# Editing a nanobody against ribosomal RNA small subunit methyltransferase E

Target sequence, from Actinomycetes: MTAPVFVCSDLAGAAPGTTVVLDGPEGRHAVSVKRLRAGEDVVLTDGLGAGVHATVAAAEGKDRLVVTVTEVRDEPAPRPRLVVVQALPKGDRGELAVETMTETGVDAVVPWAAARCITQWKGERGVKALGKWRATAREAGKQSRRLRFPEVAELCTTRQVAALLAGAAFAAVLHEEGSLPLAGAPLPAEGDVVLVVGPEGGVAPEELAAFEAVGAKPYRLGPTVLRTSTAGTAAAAVLLARSGRWG

Starting binder, a 125-residue nanobody: EVQLVESGGGLVQPGGSLRLSCAASGVTESDSAMGWFRQAPGKGREFVATHVLFNGRVRTNYADSVKGRFTISRDNAGNSVYLQMNSLRAEDTAVYYCLFLVLEYFLRPSGPYYWGQGTQVTVSS

Here is the predicted structure of the unmutated complex.
């Protein structure tokens, strides 16, 4: 059983033998919910690649965990970095997409307001929806024992997605009728690999034209049709295996 | 407001060459993609080639069907794009449309894509 992971934003100066205090909501979760005791192992991470393995020295009150660092880890930024542009799925399926992509190893998720999206993130509802995606990525990152959680960007328009694709080292649009198999795609050693996942109604012709204009190509993933909520995760698995990140 | 004027189309025999031009007006200096799509009778519009200027870097992109035969270039001011089409084949027959796409992150509320009126290329023996 691997040690549980907690988020600690301040790991500066951590070294074997030093003490770190976990407090606030994370400290309460560790002490009062998980009920950790002296001698148990934990991992603390800032979610940005810095991490420590530590042993609990004390649980104080209801919300303060004191740990002694046993090992310092640093998870460098991945090469290549895998970015999934996720058109807003129907209902609660967006959180499922974020959760499974996080567990698989995706490095960034970009919510996209595609023309054919039924779901719209407007006003206070939009702020709340983005917050749910970000919370999902953080929790899935902890549950999957990541030291570097995926970034969940602000909602992007099609033009903003095109700009992202223009800067990518490899850019693909997942499309059922794509002529190119993603499994055989030429992958870069460094930079961003950016994948676009369309809404249930598909990528509109003008959107595909904009993406092709900046170097993205339509790719098919496999012989079956995947839903918007699962396509990003399946594609990530293929690319992570191909890039060597999964060994 | 951006306007695009294409020129250079015409009738040519298989194996021949044509050079298409597209001049943009109303453009300010900015990151952008300029290039060409084509549409044959009864078919959808398909990507041909683009020249992308983004973050000080230039990239060119080509459809697989035209690689090695077509070359895209852009003038120093960035307002005109050219497509040199060599070794033309019957399947290259189409109306060729210029595309201009602004790649600005957050500043332009106007429409993101600008298309020309098209120029006919006919490859016939």
């Amino acid at each position: 059983m691997t040690a549980p992971v907690f988020v600690c934003s301040d790991l500066a100066g951590a070294a074997p033998g030093t003490t770190v205090v976990l407090d606030g909501p994370e400290g309460r979760h560790a002490v009062s919910v998980k009920r950790l005791r002296a001698g148990e192992d934990v991992v603390l991470t800032d979610g940005l690649g810095a991490g420590v393995h530590a042993t609990v020295a004390a649980a104080e009150g209801k919300d303060r965990l004191v740990v002694t660092v046993t090992e310092v880890r640093d998870e460098p930024a991945p090469r290549p970095r895998l970015v999934v542009v996720q058109a807003l799925p129907k209902g609660d399926r967006g959180e499922l997409a974020v959760e499974t992509m996080t567990e698989t190893g995706v490095d960034a998720v970009v919510p996209w307001a595609a023309a054919r999206c039924i779901t719209q993130w407007k006003g206070e509802r939009g702020v709340k929806a983005l917050g749910k995606w970000r919370a999902t990525a953080r929790e899935a990152g902890k549950q999957s024992r990541r030291l570097r959680f995926p970034e969940v960007a602000e909602l992007c328009t099609t033009r903003q997605v095109a700009a992202l694709l223009a800067g990518a080292a490899f850019a693909a649009v997942l499309h059922e009728e794509g002529s190119l198999p993603l499994a055989g795609a030429p992958l870069p050693a460094e930079g961003d690999v950016v994948l676009v996942v369309g809404p249930e109604g598909g990528v509109a012709p003008e959107e595909l034209a904009a993406f092709e204009a900046v170097g993205a190509k339509p790719y098919r993933l496999g012989p079956t049709v995947l839903r918007t909520s699962t396509a990003g995760t399946a594609a990530a698995a293929v690319l992570l295996a191909r890039s060597g990140r999964w060994g | 407001e951006v306007q695009l004027v294409e020129s250079g189309g015409g009738l040519v025999q298989p194996g021949g060459s044509l050079r298409l031009s597209c001049a943009a007006s109303g453009v300010t200096e900015s990151d952008s993609a300029m290039g060409w799509f084509r549409q044959a009778p009864g078919k959808g519009r398909e990507f041909v080639a683009t020249h992308v200027l983004f973050n000080g870097r230039v990239r060119t992109n080509y459809a697989d069907s035209v690689k090695g035969r077509f070359t895209i270039s852009r003038d120093n001011a960035g307002n005109s794009v050219y497509l040199q089409m060599n070794s033309l084949r019957a399947e290259d027959t189409a109306v060729y449309y210029c595309l201009f796409l602004v790649l600005e992150y957050f500043l332009r509320p106007s429409g993101p894509y600008y298309w020309g009126q098209g120029t006919q290329v006919t490859v016939s023996s």

The site on the methyltransferase lay mainly on two alanine-rich helical stretches, T158 to G167 and E206 to V214, with adjoining loop residues and the strand residue K217. The binder met it with CDR2, CDR3 and part of its framework. Residues are numbered sequentially along each chain, without an antibody numbering scheme.

All structures and outcomes here are predictions from a structural model, plausible but unverified by measurement. Each mutant was made from the best design so far, called the template, and compared with it.

## 1. L103->A

For the L103->A mutant, predicted affinity fell sharply relative to the template. In CDR3, L103 had packed against target A162 and V214, bridging the two helices. With alanine there, the model could no longer place the binder reliably. A methyl group probably could not reach across this nonpolar patch as leucine did. The template kept L103.

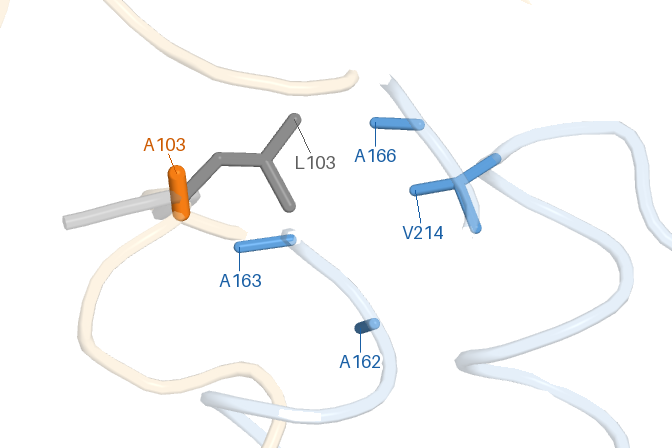
L103->A overlaid on the template's pose near target A162, A163, A166 and V214, with the old side chain gray, the new one orange and target residues blue. In every panel, a dashed line is a polar contact in that particular model; a bond that most other predictions lack is treated as absent in the text.

## 2. F54->I

As a result of F54->I, computed affinity decreased greatly. The CDR2 residue F54 had lain against target A163, A166 and G167, and the mutant had no dependable binding pose. Alanine and glycine leave a shallow surface that suits a flat ring. Isoleucine is also hydrophobic, but its branched shape probably covered that surface poorly. The edit was dropped.

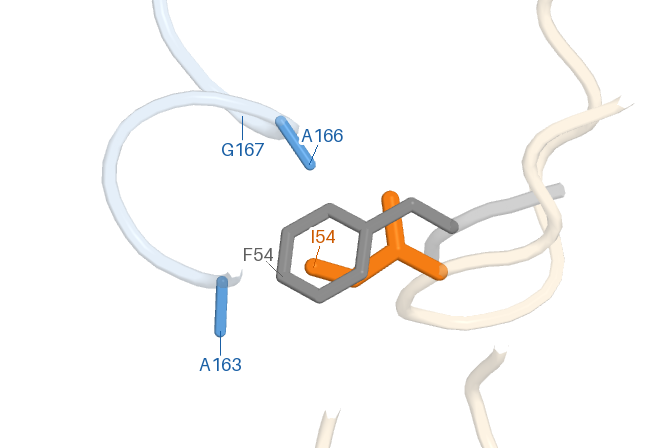
F54->I beside target A163, A166 and G167.

## 3. F54->Y and L101->Y

Following F54->Y and L101->Y, predicted binding was strongly reduced. F54 had covered target A163, A166 and G167, while L101 in CDR3 had rested on target A210. No convincing complex emerged with the two tyrosines. The first added a hydroxyl beside a nonpolar patch and the second added considerable bulk, but this mutant alone could not separate their effects. Neither was kept.

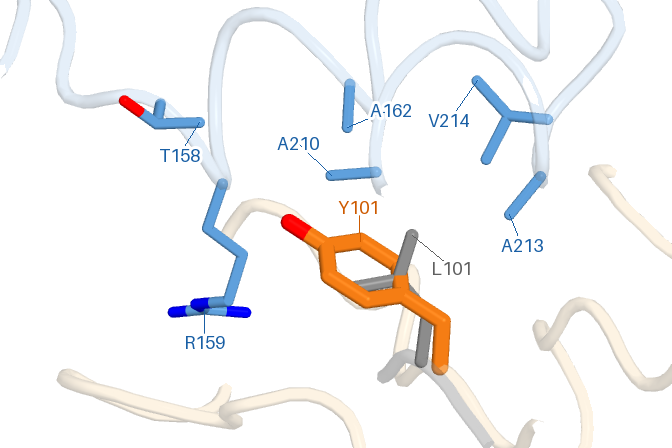
L101->Y with target T158, R159, A162, A210, A213 and V214.

## 4. T50->V

As a result of T50->V, much of the modelled affinity toward the target was lost. T50 in CDR2 had packed on target A213 and hydrogen-bonded to its backbone. The mutant's placement was uncertain. Valine has nearly the shape of threonine but lacks the hydroxyl, which suggested that the hydrogen bond was important for seating the binder. T50 stayed.

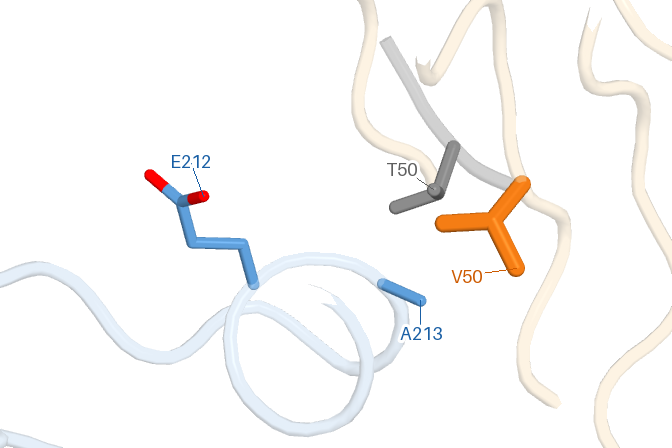
T50->V next to target E212 and A213.

## 5. F54->Y

Computationally, the binder carrying F54->Y alone bound unfavorably compared with the template. Y54 still covered target A163, A166 and G167, and binder Y105 gained a contact with target Q160, so the contacts did not explain the decline. Because this mutant held its pose, L101->Y had probably contributed to the larger setback in mutant 3. The template was unchanged.

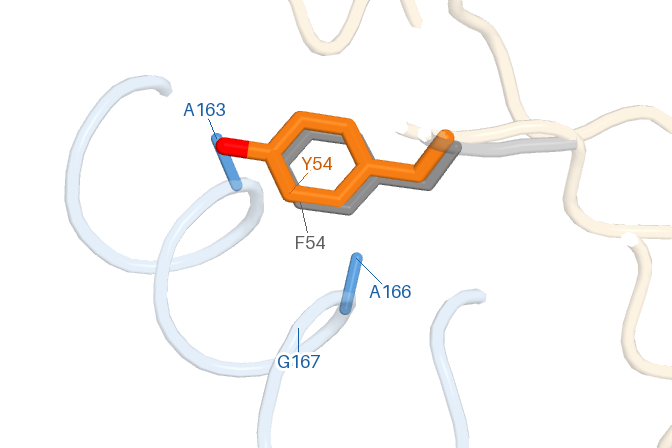
F54->Y against target A163, A166 and G167.

## 6. L107->S

The L107->S change seemed to help predicted binding. Neither leucine nor serine at this CDR3 position touched the target consistently, so direct contacts offered no explanation. A small polar residue may have suited the loop's conformation or solvent exposure better. This mutant became the template.

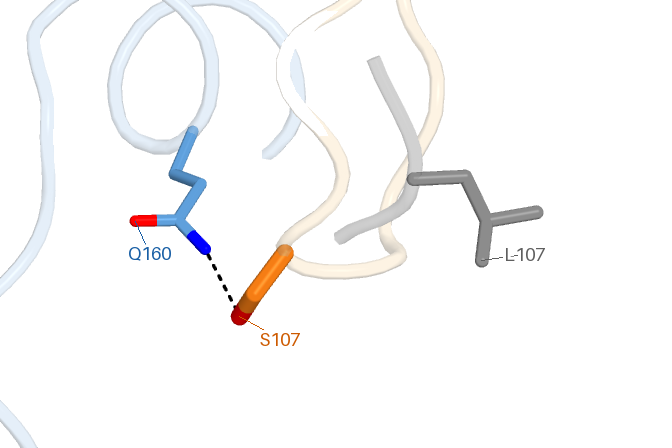
L107->S near target Q160, with the old binder superposed on the new pose.

## 7. P109->S

For the P109->S mutant, predicted affinity rose relative to the template. P109 in CDR3 had only grazed target R159, and S109 only grazed target T157. The larger changes were nearby: binder Y105 and S107 each gained a backbone hydrogen bond with target Q160, and Y105 also packed on target L164. Removing proline's backbone constraint plausibly let the loop settle against the helix. S109 was carried forward with S107.

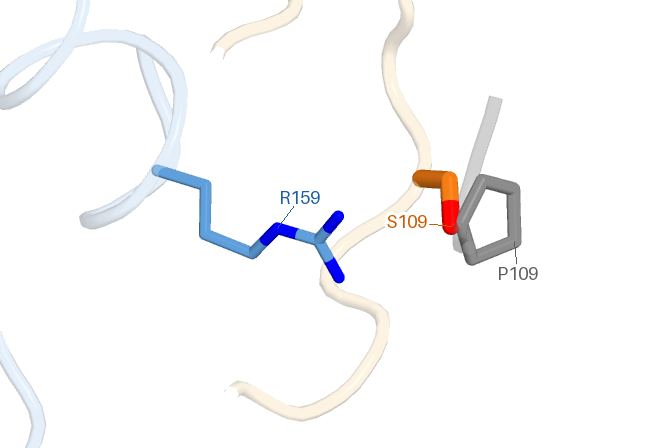
P109->S near target R159.

## 8. F54->Y

As a result of F54->Y, now on the template containing both new serines, computed affinity held about level. The ring again lay on target A163, A166 and G167. CDR3 meanwhile traded contacts. Binder E104 and Y105 gained backbone hydrogen bonds with target R159, Y105 moved from target A163 and L164 to Q160, and S107 lost its bond with Q160.

The same edit had been unfavorable in mutant 5, so its cost apparently depended on the rest of the binder. It offered no advantage in either setting, and F54 was retained.

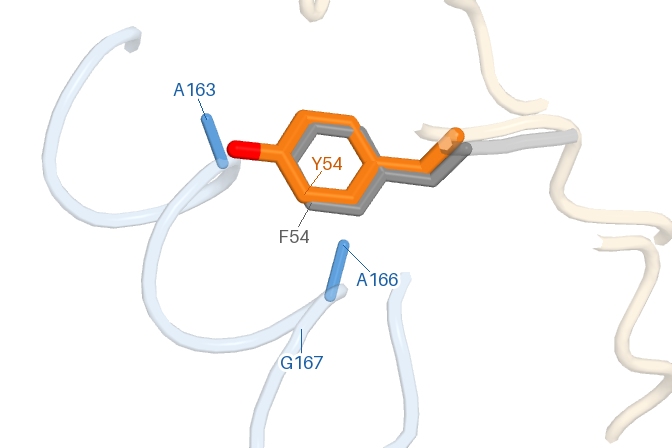
F54->Y alongside target A163, A166 and G167.

## 9. Y105->H

Following Y105->H, modelled binding was reduced. Y105 in CDR3 had packed on target A163 and L164 and made a backbone hydrogen bond with target Q160. H105 kept no persistent contact. The smaller, more polar ring was probably a poorer partner for the nonpolar side chains, and without that packing the backbone may have drifted too. The edit was discarded.

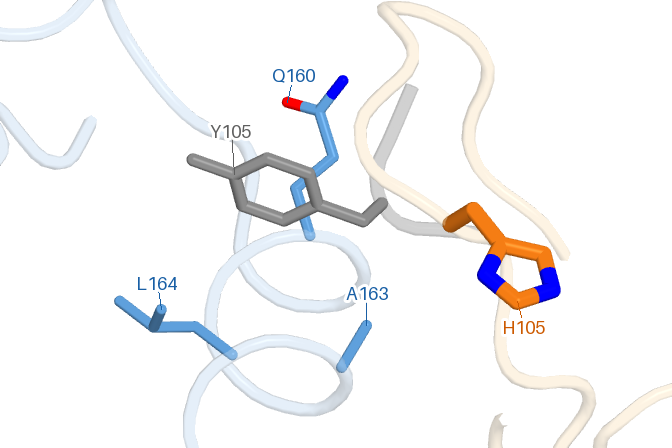
Y105->H with target Q160, A163 and L164.

## 10. T50->M and F54->T

As a result of T50->M and F54->T, predicted affinity was lost to a large degree. The model found no reliable arrangement to replace T50's hold on target A213 and F54's cover of target A163, A166 and G167. Methionine lacked the hydroxyl at position 50, and threonine lacked the ring at 54. Either loss could have mattered, given mutants 2 and 4. The template stood.

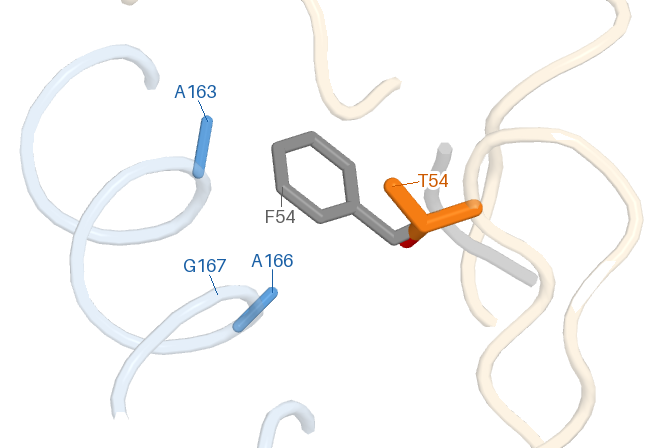
F54->T, overlaid on the template's pose, near target A163, A166 and G167.

## 11. N55->R

Computationally, the binder carrying N55->R bound comparably to the template. Although it neighbored F54 in CDR2, position 55 made no lasting target contact as either asparagine or arginine. The added charge found no partner, and the loss of binder Y105's packing on target L164 had no evident cost. N55 was kept.

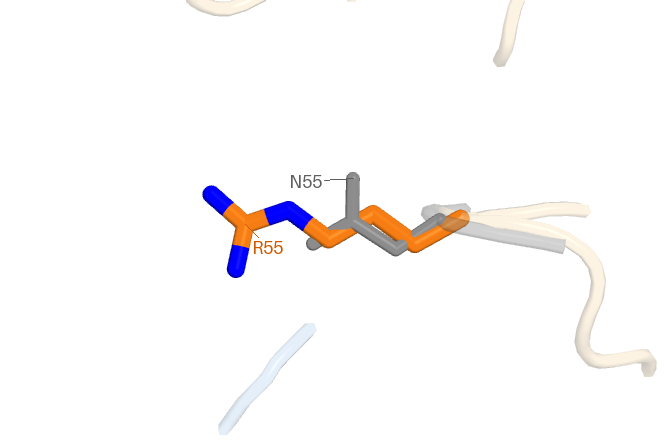
N55->R, with no target residue close enough to be drawn.

## 12. F54->L and L103->G

The F54->L and L103->G changes seemed to hurt predicted binding badly. F54 had covered target A163, A166 and G167, and L103 in this template had touched target A162, A163 and V214. The mutant did not settle into a credible pose. Losing both the ring and the leucine side chain probably stripped much of the nonpolar packing, although the share of each was unknown. Both edits were dropped.

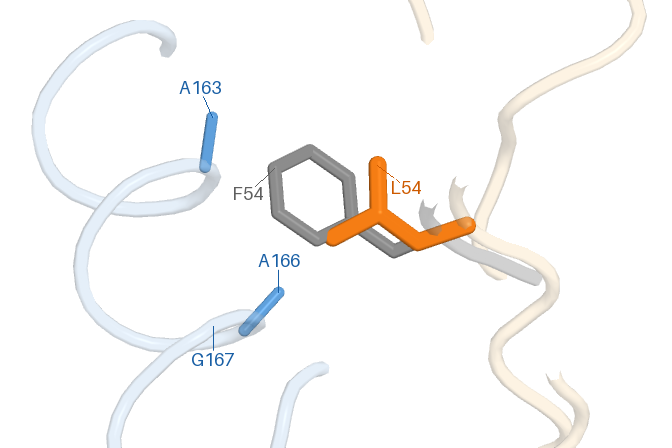
F54->L, superposed on the template's pose, beside target A163, A166 and G167.

## 13. L103->P and Y105->I

For the mutant with L103->P and Y105->I, predicted affinity fell relative to the template. P103 reached the same target residues as leucine: A162, A163 and V214. I105 kept the backbone hydrogen bond with target Q160 but lost tyrosine's packing on target A163 and L164. Binder V102 gained a backbone hydrogen bond with target R159.

The missing packing at 105 echoed mutant 9 and was a plausible cause, though a cost from proline could not be excluded. The template was unchanged.

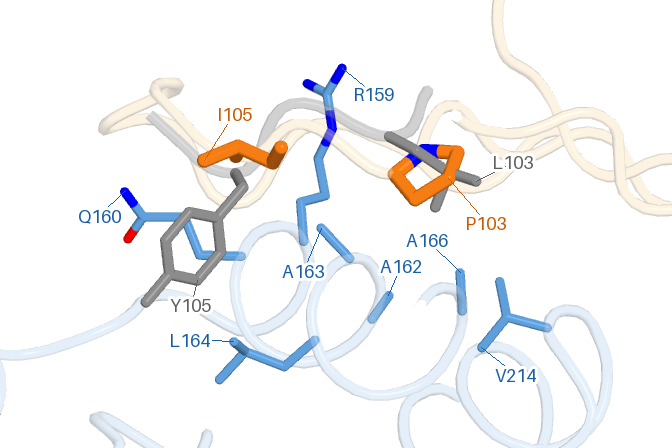
L103->P and Y105->I among target R159, Q160, A162, A163, L164, A166 and V214.

## 14. Y105->W and P112->Y

As a result of Y105->W and P112->Y, computed affinity increased. W105 preserved the packing on target A163 and L164 and extended it to target C156 and Q160, with backbone hydrogen bonds to both R159 and Q160. Further along CDR3, P112's backbone hydrogen bond with target R159 gave way to Y112 packing on T158 and R159. Binder E104 gained a backbone hydrogen bond with R159, while S107 lost its bond with Q160.

The larger rings probably buried more of the helix, including the nonpolar stem of the arginine. Neither edit was tested alone, so the credit belonged to the pair. Both entered the template.

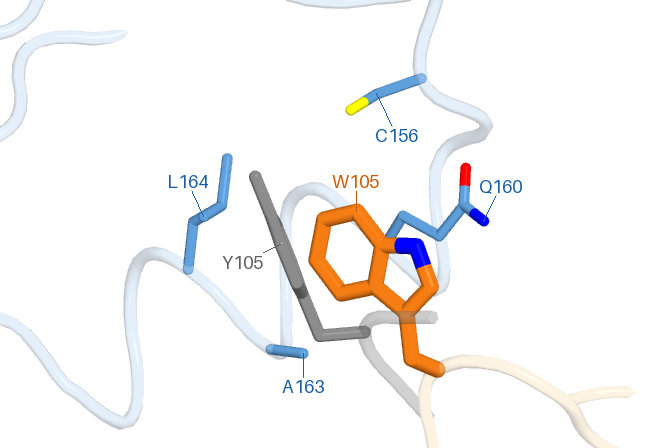
Y105->W with target C156, Q160, A163 and L164.

## 15. V102->D and E104->D

Following V102->D and E104->D, predicted binding was essentially unaltered. In CDR3, V102's packing on target R159 was replaced by a salt bridge from D102. E104 had made a backbone hydrogen bond with that arginine, whereas D104 only brushed it. The new charge pair may simply have offset the lost contacts, since exposed salt bridges compete with water and often add little. The edits were not adopted.

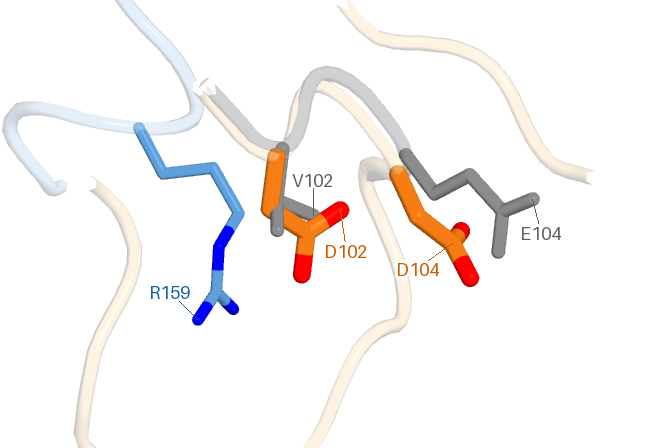
V102->D and E104->D around target R159.

## 16. T50->E and L103->Y

As a result of T50->E and L103->Y, a large part of the modelled affinity was lost. T50 had been hydrogen-bonded to the backbone of target A213, and L103 had sat on target A162 and V214. The mutant had no trustworthy pose. Glutamate placed a longer, charged side chain near target E212, and tyrosine may have been too large for the leucine's space, but the two effects could not be separated. Neither edit was kept.

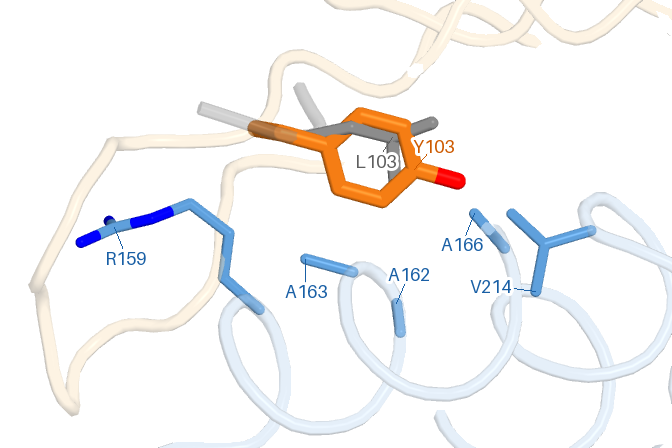
L103->Y, overlaid on the template's pose, with target R159, A162, A163, A166 and V214.

## The resulting design

The best design was mutant 14, carrying L107->S, P109->S, Y105->W and P112->Y, all in CDR3. Its interface was modelled with confidence, and it was predicted to bind far better than the starting nanobody.

Final sequence: EVQLVESGGGLVQPGGSLRLSCAASGVTESDSAMGWFRQAPGKGREFVATHVLFNGRVRTNYADSVKGRFTISRDNAGNSVYLQMNSLRAEDTAVYYCLFLVLEWFSRSSGYYYWGQGTQVTVSS

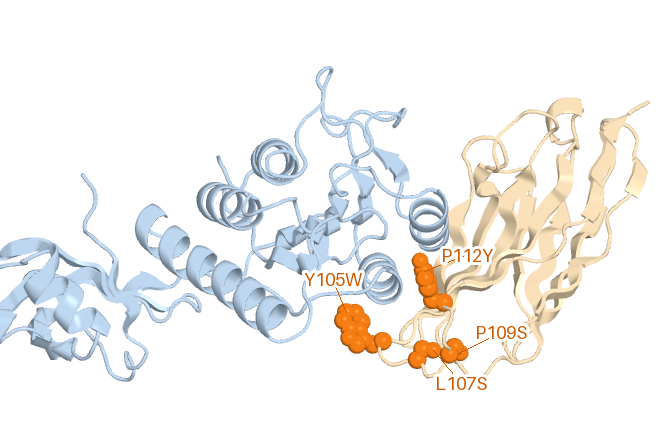
The whole final complex, with the target pale blue, the binder pale orange and side chains that differ from the start shown as orange spheres.

## What this target wants from a binder

The predictions favored close nonpolar packing on the two helices, supported by backbone hydrogen bonds. On the binder, they favored a small hydroxyl-bearing residue at 50 for the backbone of target A213, phenylalanine at 54 over target A163, A166 and G167, and leucine at 103 across target A162 and V214. Binder L101 on target A210 also appeared worth preserving.

In CDR3, the preferred combination was tryptophan at 105, spanning target C156, Q160, A163 and L164, with tyrosine at 112 on target T158 and R159. Serine was favored at 107 and 109, probably through loop shape.

Other binder contacts persisted but were never varied: F37 and W115 on target A209, F47 on E212, N61 on G215, Y113 on E206, and R59 bonded to the backbone of A166 and A168. Binder K67 remained near the like-charged target K217, with unknown effect.

The predictions argued against removing the hydroxyl at 50, replacing the ring at 54 with a nonaromatic side chain, cutting back the side chain at 103, or using a smaller residue than tyrosine at 105. Tyrosine at 101 or 103 appeared only in unfavorable pairs. Arginine at 55 and the paired aspartates at 102 and 104 brought no predicted gain.